The target is a bacterial HEAT repeat domain-containing protein.

Target sequence: MAETIKLKISPPVAACLRPGLSAGERLQSLGNAPGLEPFDRFMLVFCLMRDEDATVKAAAQAAFSLLPEETLFAVACSPAAHPALLDAIAKVHHQRQGIAEALLGNEQLSAPARSFLERALLLRGGVAPSAAGSQGPEEPEEEGDDPVDETGEEFQSKYQMAQVMGIAEKIKMALTGDKEWRSILVKDSNKLVSGSVVKNPRMTEAEVVTLLKSGIQNDEIMRLICANKEWVKNYSIRKALVDNHRTPVQNALRYLPTLSDKDIAGYAKSKNVSSVISTQARRILLNKKR

Starting binder: SESEKMKRYKRIIKVIKNLAKRYEGSSSDLDEYDKQINDMNEEEARKMLKKIVDKKTESALKKLRKETDKKQRRRLKNLLELLDMVEVSLFYLS

Co-folded model of the target and the binder:
Amino acid sequence: MAETIKLKISPPVAACLRPGLSAGERLQSLGNAPGLEPFDRFMLVFCLMRDEDATVKAAAQAAFSLLPEETLFAVACSPAAHPALLDAIAKVHHQRQGIAEALLGNEQLSAPARSFLERALLLRGGVAPSAAGSQGPEEPEEEGDDPVDETGEEFQSKYQMAQVMGIAEKIKMALTGDKEWRSILVKDSNKLVSGSVVKNPRMTEAEVVTLLKSGIQNDEIMRLICANKEWVKNYSIRKALVDNHRTPVQNALRYLPTLSDKDIAGYAKSKNVSSVISTQARRILLNKKR
Amino acid sequence: SESEKMKRYKRIIKVIKNLAKRYEGSSSDLDEYDKQINDMNEEEARKMLKKIVDKKTESALKKLRKETDKKQRRRLKNLLELLDMVEVSLFYLS
């Protein structure tokens, strides 16, 4: 058996990890983790990254990628933190300069993690400082409105890189990556990776419409879009959801009456939607005549 | 039977060769390493790949420090991002 890491776990965390909890219950505990004290939040997420259930594990990996600096500092600055906790922070959050510096100041940091972080800081300092210098948070370059150029060097290089990435690395990049990364990873064969793309805060409503029109075969993505209260306020998204055959019928039926009379009339005549949708569209139009 | 780590190291050197081809115009400096990896254990492969990535990163940083054209600077920053991701992959496998 592989070497077991012995971690001190507080009672609130231990309650979330007790034997006999279902995968669904563990997922709920993960969703409630922001209510915990920072160190406890970190510990719960870290432990669930090692969960036997692939869905819980992937959800915890995603939550770890999104941990706030307060939570990360609670562990990175702890002189008693186990080296495995510091290794995990280094692997996922090394690009956060304050975190990387805190880890390098921690005597528990492993030698491989120290070497890795020293290189990461060298790379960040290697952005050629102009006379103005690159001090403080550099504003990200604004993503253009242009479609992704799949023939371009940038897309092709990222596509080839994706072929060697592990699932955890892909989940991090799905959650944080630019439009090329989102375009590549939304099509990943692992649905936990592709589902993470729609959780990326950089995901635009235009990309959601494009995704829905592309005919993507991923029911988890459909569920996530329907669960997003801000996205379903967008008319184009609701219309694209009604058009898409993977949209759960109850959701499509809820959106249908919110569409324009022109679009509803189109569905009443359409052979490209289910009979449930076309029948309901006819009923809506008849009720309006009354 | 080949371990999953060794399979990933062999894919990683192919990615580095493709990056060299695209950004440097040639991957011939890596051909001997690509042959040698077949006879290495996991620790030897990781150390070799780390040295290659470090050298490519240093070269790209030197070019970026001298580069003034905005398009070429973006190109070098993209290369550096991808080399960083290779380093992360090597760290995950260590």
């Amino acid at each position: 058996m592989a070497e077991t890491i012995k971690l001190k776990i507080s009672p609130p965390v231990a309650a979330c990890l007790r034997p006999g909890l279902s995968a669904g219950e563990r997922l709920q505990s993960l969703g409630n983790a922001p209510g915990l004290e920072p160190f406890d939040r970190f510990m719960l997420v870290f432990c669930l990254m090692r969960d036997e259930d692939a869905t819980v594990k992937a959800a915890a990996q995603a939550a770890f990628s999104l941990l706030p600096e307060e939570t990360l500092f609670a562990v990175a600055c702890s002189p008693a933190a186990h080296p495995a906790l510091l290794d995990a922070i280094a692997k996922v959050h090394h690009q956060r300069q304050g975190i990387a510096e805190a880890l390098l100041g921690n005597e528990q940091l492993s030698a491989p993690a120290r070497s890795f972080l020293e290189r990461a800081l060298l790379l960040r300092g290697g952005v050629a400082p102009s006379a103005a210098g690159s001090q403080g948070p550099e504003e990200p370059e604004e993503e253009g409105d242009d479609p992704v150029d799949e023939t371009g060097e940038e897309f092709q290089s990222k596509y080839q890189m994706a072929q060697v990435m592990g699932i955890a690395e892909k989940i991090k990049m799905a959650l944080t990556g630019d439009k090329e990364w989102r375009s590549i990873l939304v099509k990943d064969s692992n649905k936990l990776v592709s589902g993470s793309v729609v959780k990326n805060p950089r995901m635009t409503e235009a990309e959601v419409v494009t995704l829905l029109k592309s005919g993507i075969q991923n029911d988890e993505i459909m569920r996530l879009i329907c669960a997003n209260k801000e996205w379903v306020k967008n008319y184009s998204i609701r219309k694209a959801l009604v058009d898409n055959h993977r949209t759960p019928v109850q959701n499509a039926l809820r959106y249908l009456p919110t569409l324009s009379d022109k679009d509803i009339a189109g569905y009443a005549k359409s052979k490209n939607v289910s009979s449930v949708i076309s029948t309901q569209a006819r009923r809506i139009l008849l009720n309006k005549k009354r | 039977s080949e371990s999953e780590k060794m399979k990933r190291y062999k894919r990683i050197i192919k990615v580095i060769k493709n990056l060299a081809k695209r950004y440097e115009g040639s991957s011939s400096d890596l051909d001997e390493y690509d042959k040698q990896i077949n006879d290495m254990n996991e620790e030897e492969a990781r150390k070799m790949l780390k040295k290659i990535v470090d050298k490519k990163t240093e070269s790209a940083l030197k070019k970026l420090r001298k580069e003034t054209d905005k398009k070429q600077r973006r190109r070098l920053k993209n290369l550096l991002e991808l080399l960083d991701m290779v380093e992360v992959s090597l760290f995950y496998l260590s």

All structures and outcomes here are computed predictions, not experimental measurements.

The first candidate carries K77Q, E87Y and F91M in binder helix 4 and is a far poorer predicted binder. F91 nestles among target A90, K91, P112, A113 and F116, whereas methionine finds no steady partner. Y87 stays against target R119 but cannot form the salt bridge, and position 77 has little contact to lose. The starting design remains the incumbent.

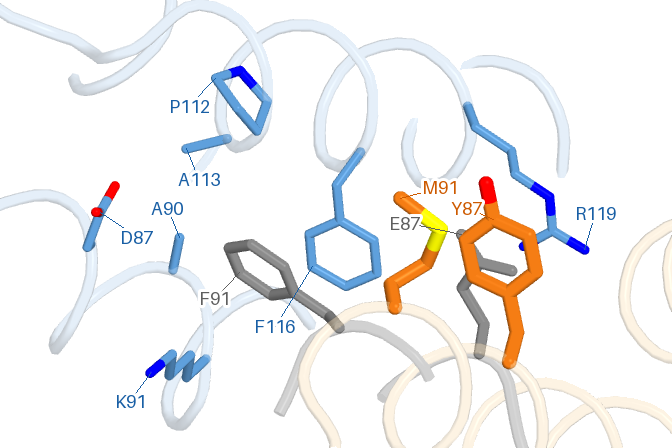
F91M and E87Y near target K91, P112, F116 and R119, with old side chains gray, new ones orange and target residues blue. Here and below, any dashes link polar atoms that lie close in one sampled model; only those that persist from model to model count as bonds in the text.

Combining R74K, D84N and Y92E in the same helix is expected to hurt. K74 preserves the salt bridge to target E154, but N84 drops the hydrogen bonds to target H94 and Q95. E92 replaces a ring resting on target K91 and E169 with a carboxylate that E169 probably repels.

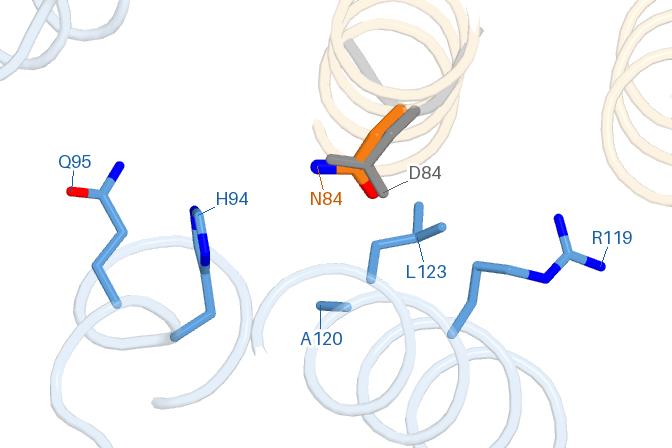
D84N beside target H94, Q95 and L123.

E81D alone leaves predicted affinity about the same. This helix 4 glutamate only grazes target K158 and W181, so little seems to be lost when the shorter aspartate falls out of reach. The incumbent keeps E81.

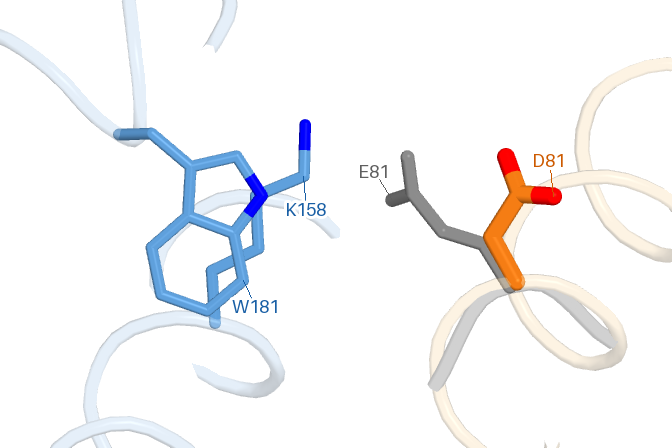
E81D near target K158 and W181.

With R75Y, also in helix 4, predicted affinity decreases. Arginine lies along target E153 and pairs with its charge, while tyrosine makes no lasting contact, suggesting that this acidic patch wants a cation.

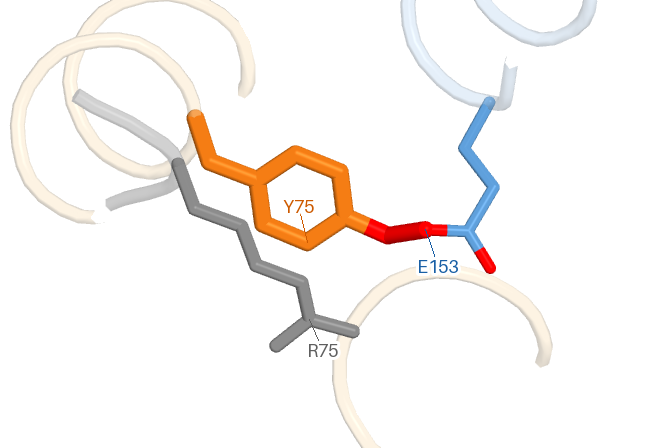
R75Y opposite target E153.

Y23F, R74N and E87M together give a predicted loss. In helix 1, F23 still meets target E153, and in helix 4, M87 still meets target F116 and R119. However, N74 and M87 give up the salt bridges to target E154 and R119, and either could account for the cost.

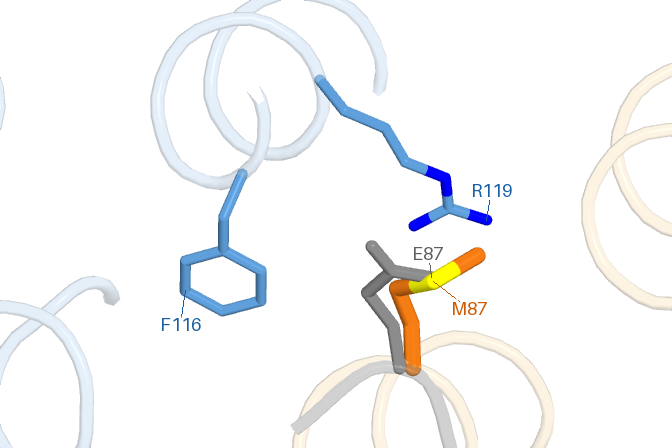
E87M alongside target F116 and R119.

V15F, T57V and E87Q make a better predicted binder, which becomes the incumbent. In helix 1, V15 touches target V164, while the larger phenylalanine reaches Q160 and M161, plausibly burying more nonpolar surface. In helix 3, V57 trades a hydrogen bond to target R119 for contact with L123. Q87 loses the R119 salt bridge, so that pairing is dispensable in this combination, though no single substitution can be credited.

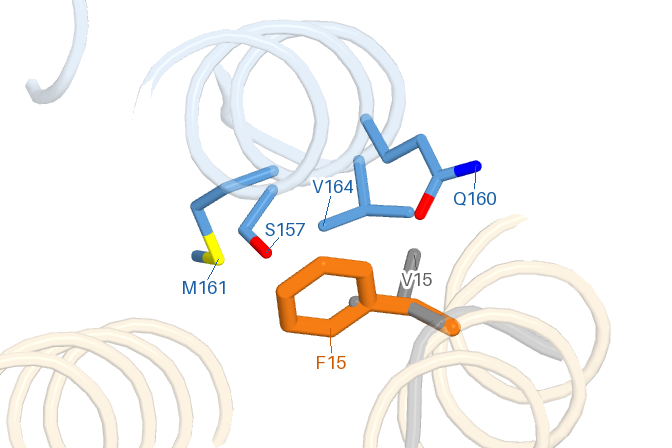
V15F among target Q160, M161 and V164.

D84N returns on its own, and predicted affinity increases. Aspartate hydrogen-bonds to target H94 and Q95, whereas the neutral amide rests against F116 and hydrogen-bonds to R119. Binder V57 and L61 also settle against R119, although binder D54 loses its salt bridge there. The earlier loss involving D84N may therefore reflect its companion substitutions or the different background. N84 joins the incumbent.

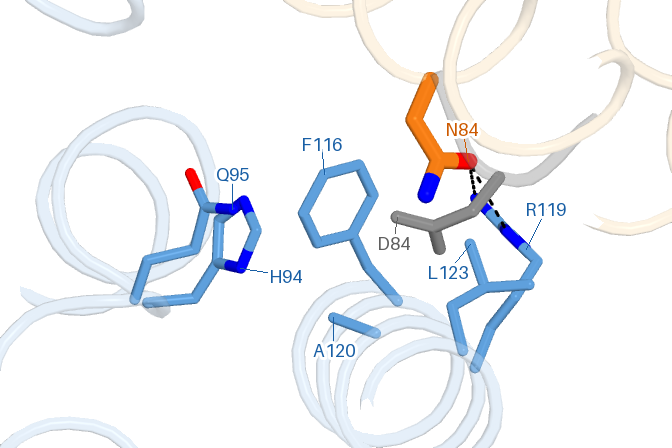
D84N with target H94, Q95, F116 and R119.

R11L, R22T and R74H bring a large predicted loss. In helix 1, L11 gains firmer contact with target V164, but T22 lacks arginine's hydrogen bond to target S157. H74 hydrogen-bonds to target E141 and E154 in place of the E154 salt bridge. The binder also shifts on the target, so the damage may extend beyond these sites.

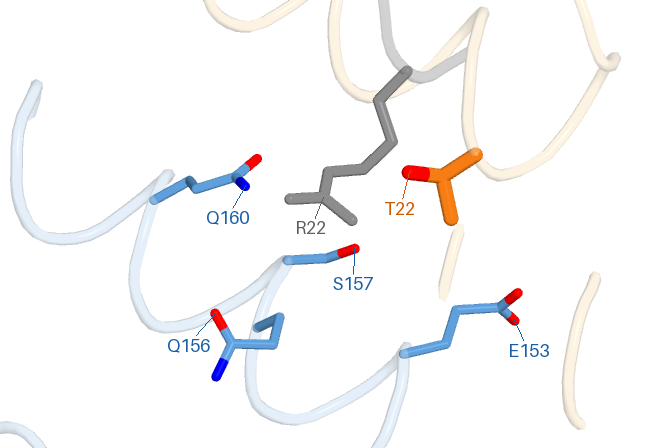
R22T near target E153, Q156 and S157.

The single substitution S89E is expected to hurt badly. This helix 4 serine hydrogen-bonds to target E169, and glutamate puts a negative charge beside that same carboxylate. Binder R8 loses its salt bridge to E169 too, consistent with repulsion unsettling the neighborhood.

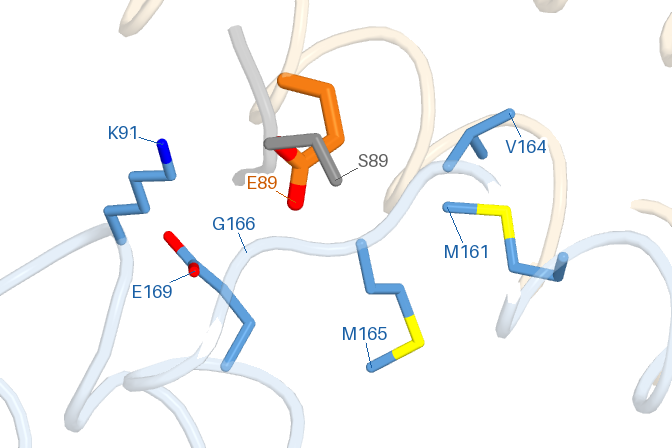
S89E beside target M165 and E169.

A candidate with R22Y, N78K and M85D is a much poorer predicted binder. In the incumbent, R22 meets target E153 and S157, N78 touches target E154, and M85 lies among target M161, E169, K172 and M173. Burying aspartate between methionines and near an acid is a plausible cause, but the candidate cannot be placed reliably, so its contacts are unknown.

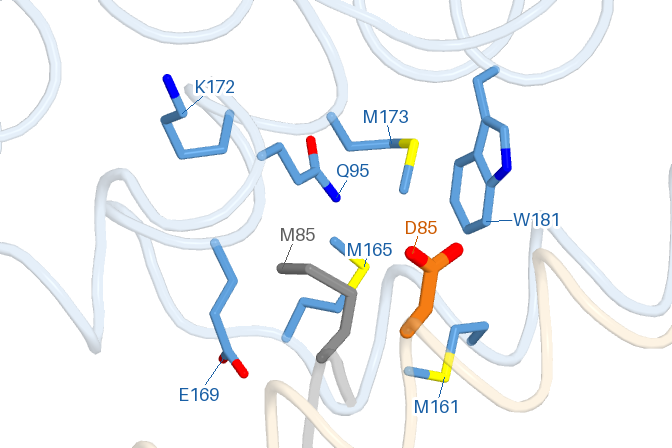
M85D with target M161, E169, M173 and W181.

Predicted affinity falls steeply with R74Y, L82I and F91K. The incumbent's R74 pairs with target E154, and its L82 fits among target S157, K158, M161 and W181. Its F91 now sits against target M49, A88 and V92, a nonpolar patch unlikely to welcome lysine. No trustworthy binding mode emerges to show which change matters most.

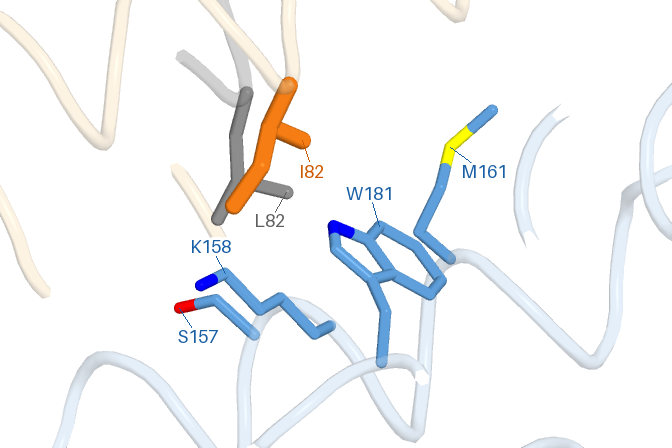
L82I amid target S157, K158, M161 and W181.

K77M, L80I and Y92R, all in helix 4, produce a large predicted loss. Binder K77 and L80 both touch target L123, and K77 also pairs with target E138. The incumbent's Y92 is enclosed by target M49, Q61, F64, V92, A168 and E169, and hydrogen-bonds to S65. Arginine would probably fill that site poorly, although the candidate's placement is too uncertain to tell.

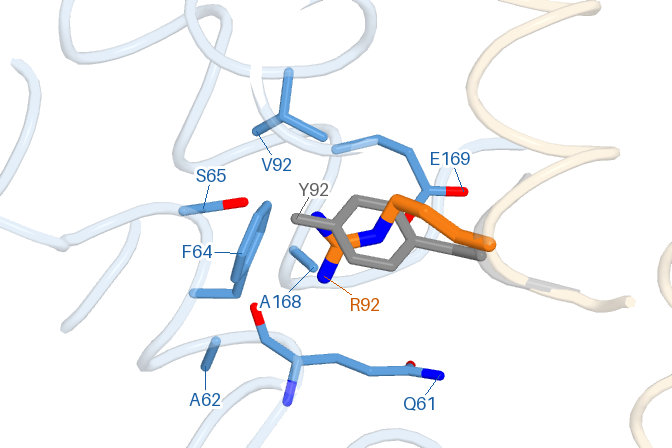
Y92R, overlaid on the incumbent's pose, near target Q61, F64, S65 and A168.

Q87E, S89M and Y92L yield a far poorer predicted binder. E87 recovers the salt bridge to target R119, and M89 spreads over target M161, V164 and M165 while giving up the hydrogen bond to E169. L92 reaches only target K91 and E169, leaving most of the tyrosine's site behind. The new contacts apparently cannot repay those lost.

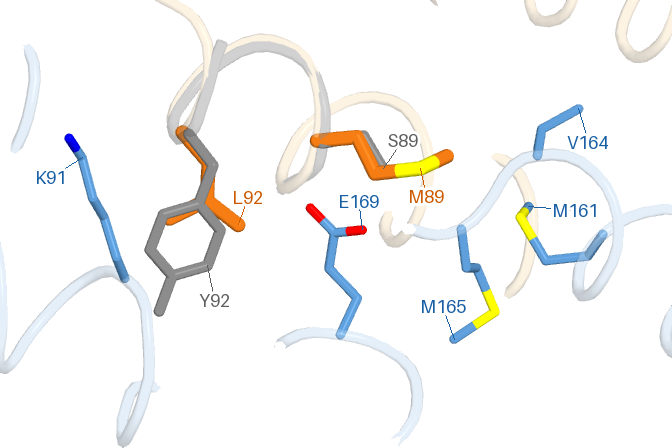
Y92L and S89M near target K91, M161, M165 and E169, with the incumbent overlaid on the new pose.

With R22I, F91Y and Y92P, predicted affinity decreases sharply. I22 keeps touching target E153 but cannot hydrogen-bond to S157. Neither Y91 nor P92 holds a stable contact, and the binder moves. Proline may also distort the end of helix 4, so the added hydroxyl at 91 cannot be judged separately.

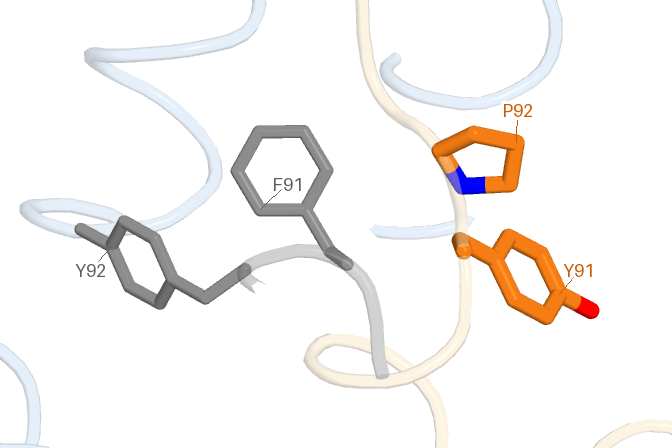
Y92P and F91Y, with the incumbent overlaid on the new pose and no target residue close enough to draw.

E43D, S89D and S94F are expected to hurt considerably. In helix 3, D43 loses only a glancing contact with target A2, and the terminal F94 gains one with target A88 as the binder repositions. D89 forms a salt bridge with target K91 but faces E169 with a like charge instead of a hydrogen bond, echoing S89E.

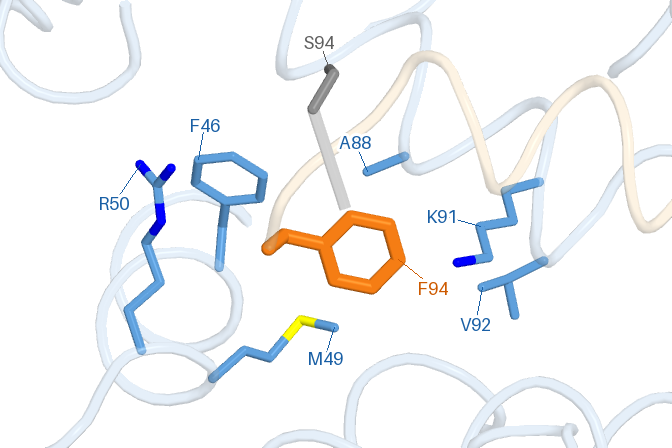
S94F near target M49, A88 and V92, with the incumbent overlaid on the new pose.

A large predicted loss follows from R22Y, Y23T and R73L. Y22 stays against target E153 without the hydrogen bond to S157, and the short T23 no longer reaches E153. In helix 4, L73 gives up a salt bridge to target E138. Together these changes seem to loosen the hold on the target's acidic stretch.

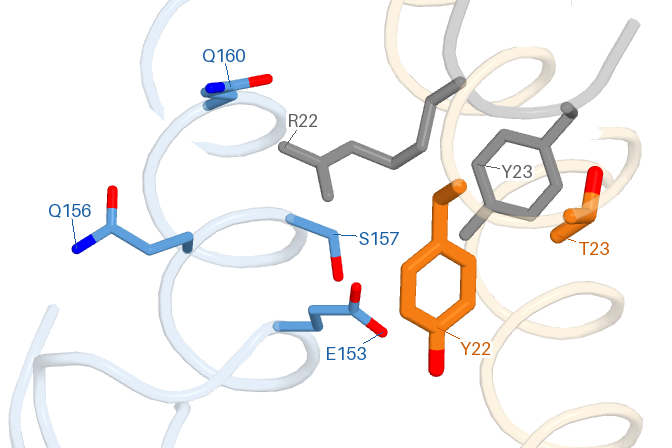
R22Y and Y23T beside target E153, Q156 and S157.

V57I, L80F and S89N make a poorer predicted binder. I57 retains contact with target R119, F80 touches both R119 and L123, and N89 hydrogen-bonds to target K91 as well as E169. These local contacts do not explain the result. The cost may lie elsewhere, since binder F15 and L61 leave target V164 and R119, and binder R22 loses its hydrogen bond to S157.

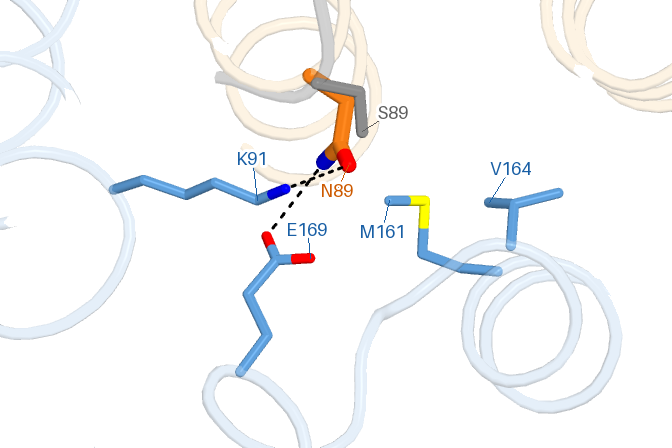
S89N near target K91 and E169, with the incumbent overlaid on the new pose.

The best design overall carries V15F, T57V, D84N and E87Q, and is a far better predicted binder than the start.

Final binder: SESEKMKRYKRIIKFIKNLAKRYEGSSSDLDEYDKQINDMNEEEARKMLKKIVDKKVESALKKLRKETDKKQRRRLKNLLELLNMVQVSLFYLS

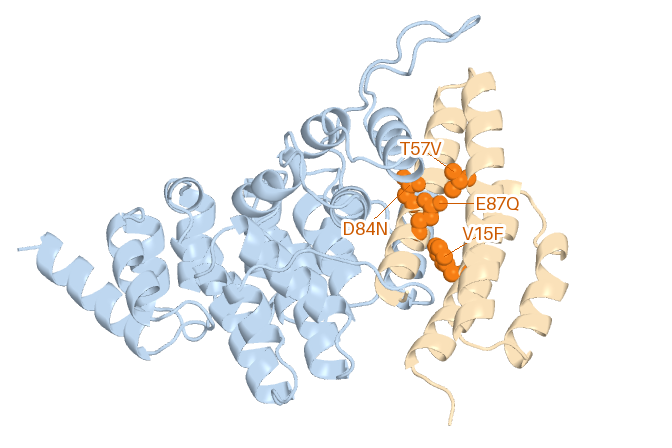
The final complex, with the target pale blue, the binder pale orange, and V15F, T57V, D84N and E87Q as orange spheres.

The predictions favor a binder that engages this target mainly through helix 4. Nonpolar L82, M85 and V86 cover the surface around target M161, joined by F15 from helix 1. Aromatic F91 and Y92 occupy the region around target M49 and V92, with the tyrosine also bonding to Q61 and S65. Every candidate that replaces either ring is a poorer predicted binder, though each carries other substitutions too.

Near target F116 and R119, the favored combination has neutral amides at binder positions 84 and 87 and nonpolar side chains at 57 and 61, with only N84 shown to help on its own. Target E138, E153 and E154 appear to want positive partners at binder positions 73, 74, 75 and 77, most clearly R75, with R22 and Y23 alongside. Position 89 does best as a small serine that hydrogen-bonds to target E169.

The predictions argue against acids near target E169, most directly at binder position 89 and probably at 85 and 92. They also discourage stripping arginines from the face opposite the acidic stretch, or trading the aromatic pair at 91 and 92 for contacts elsewhere.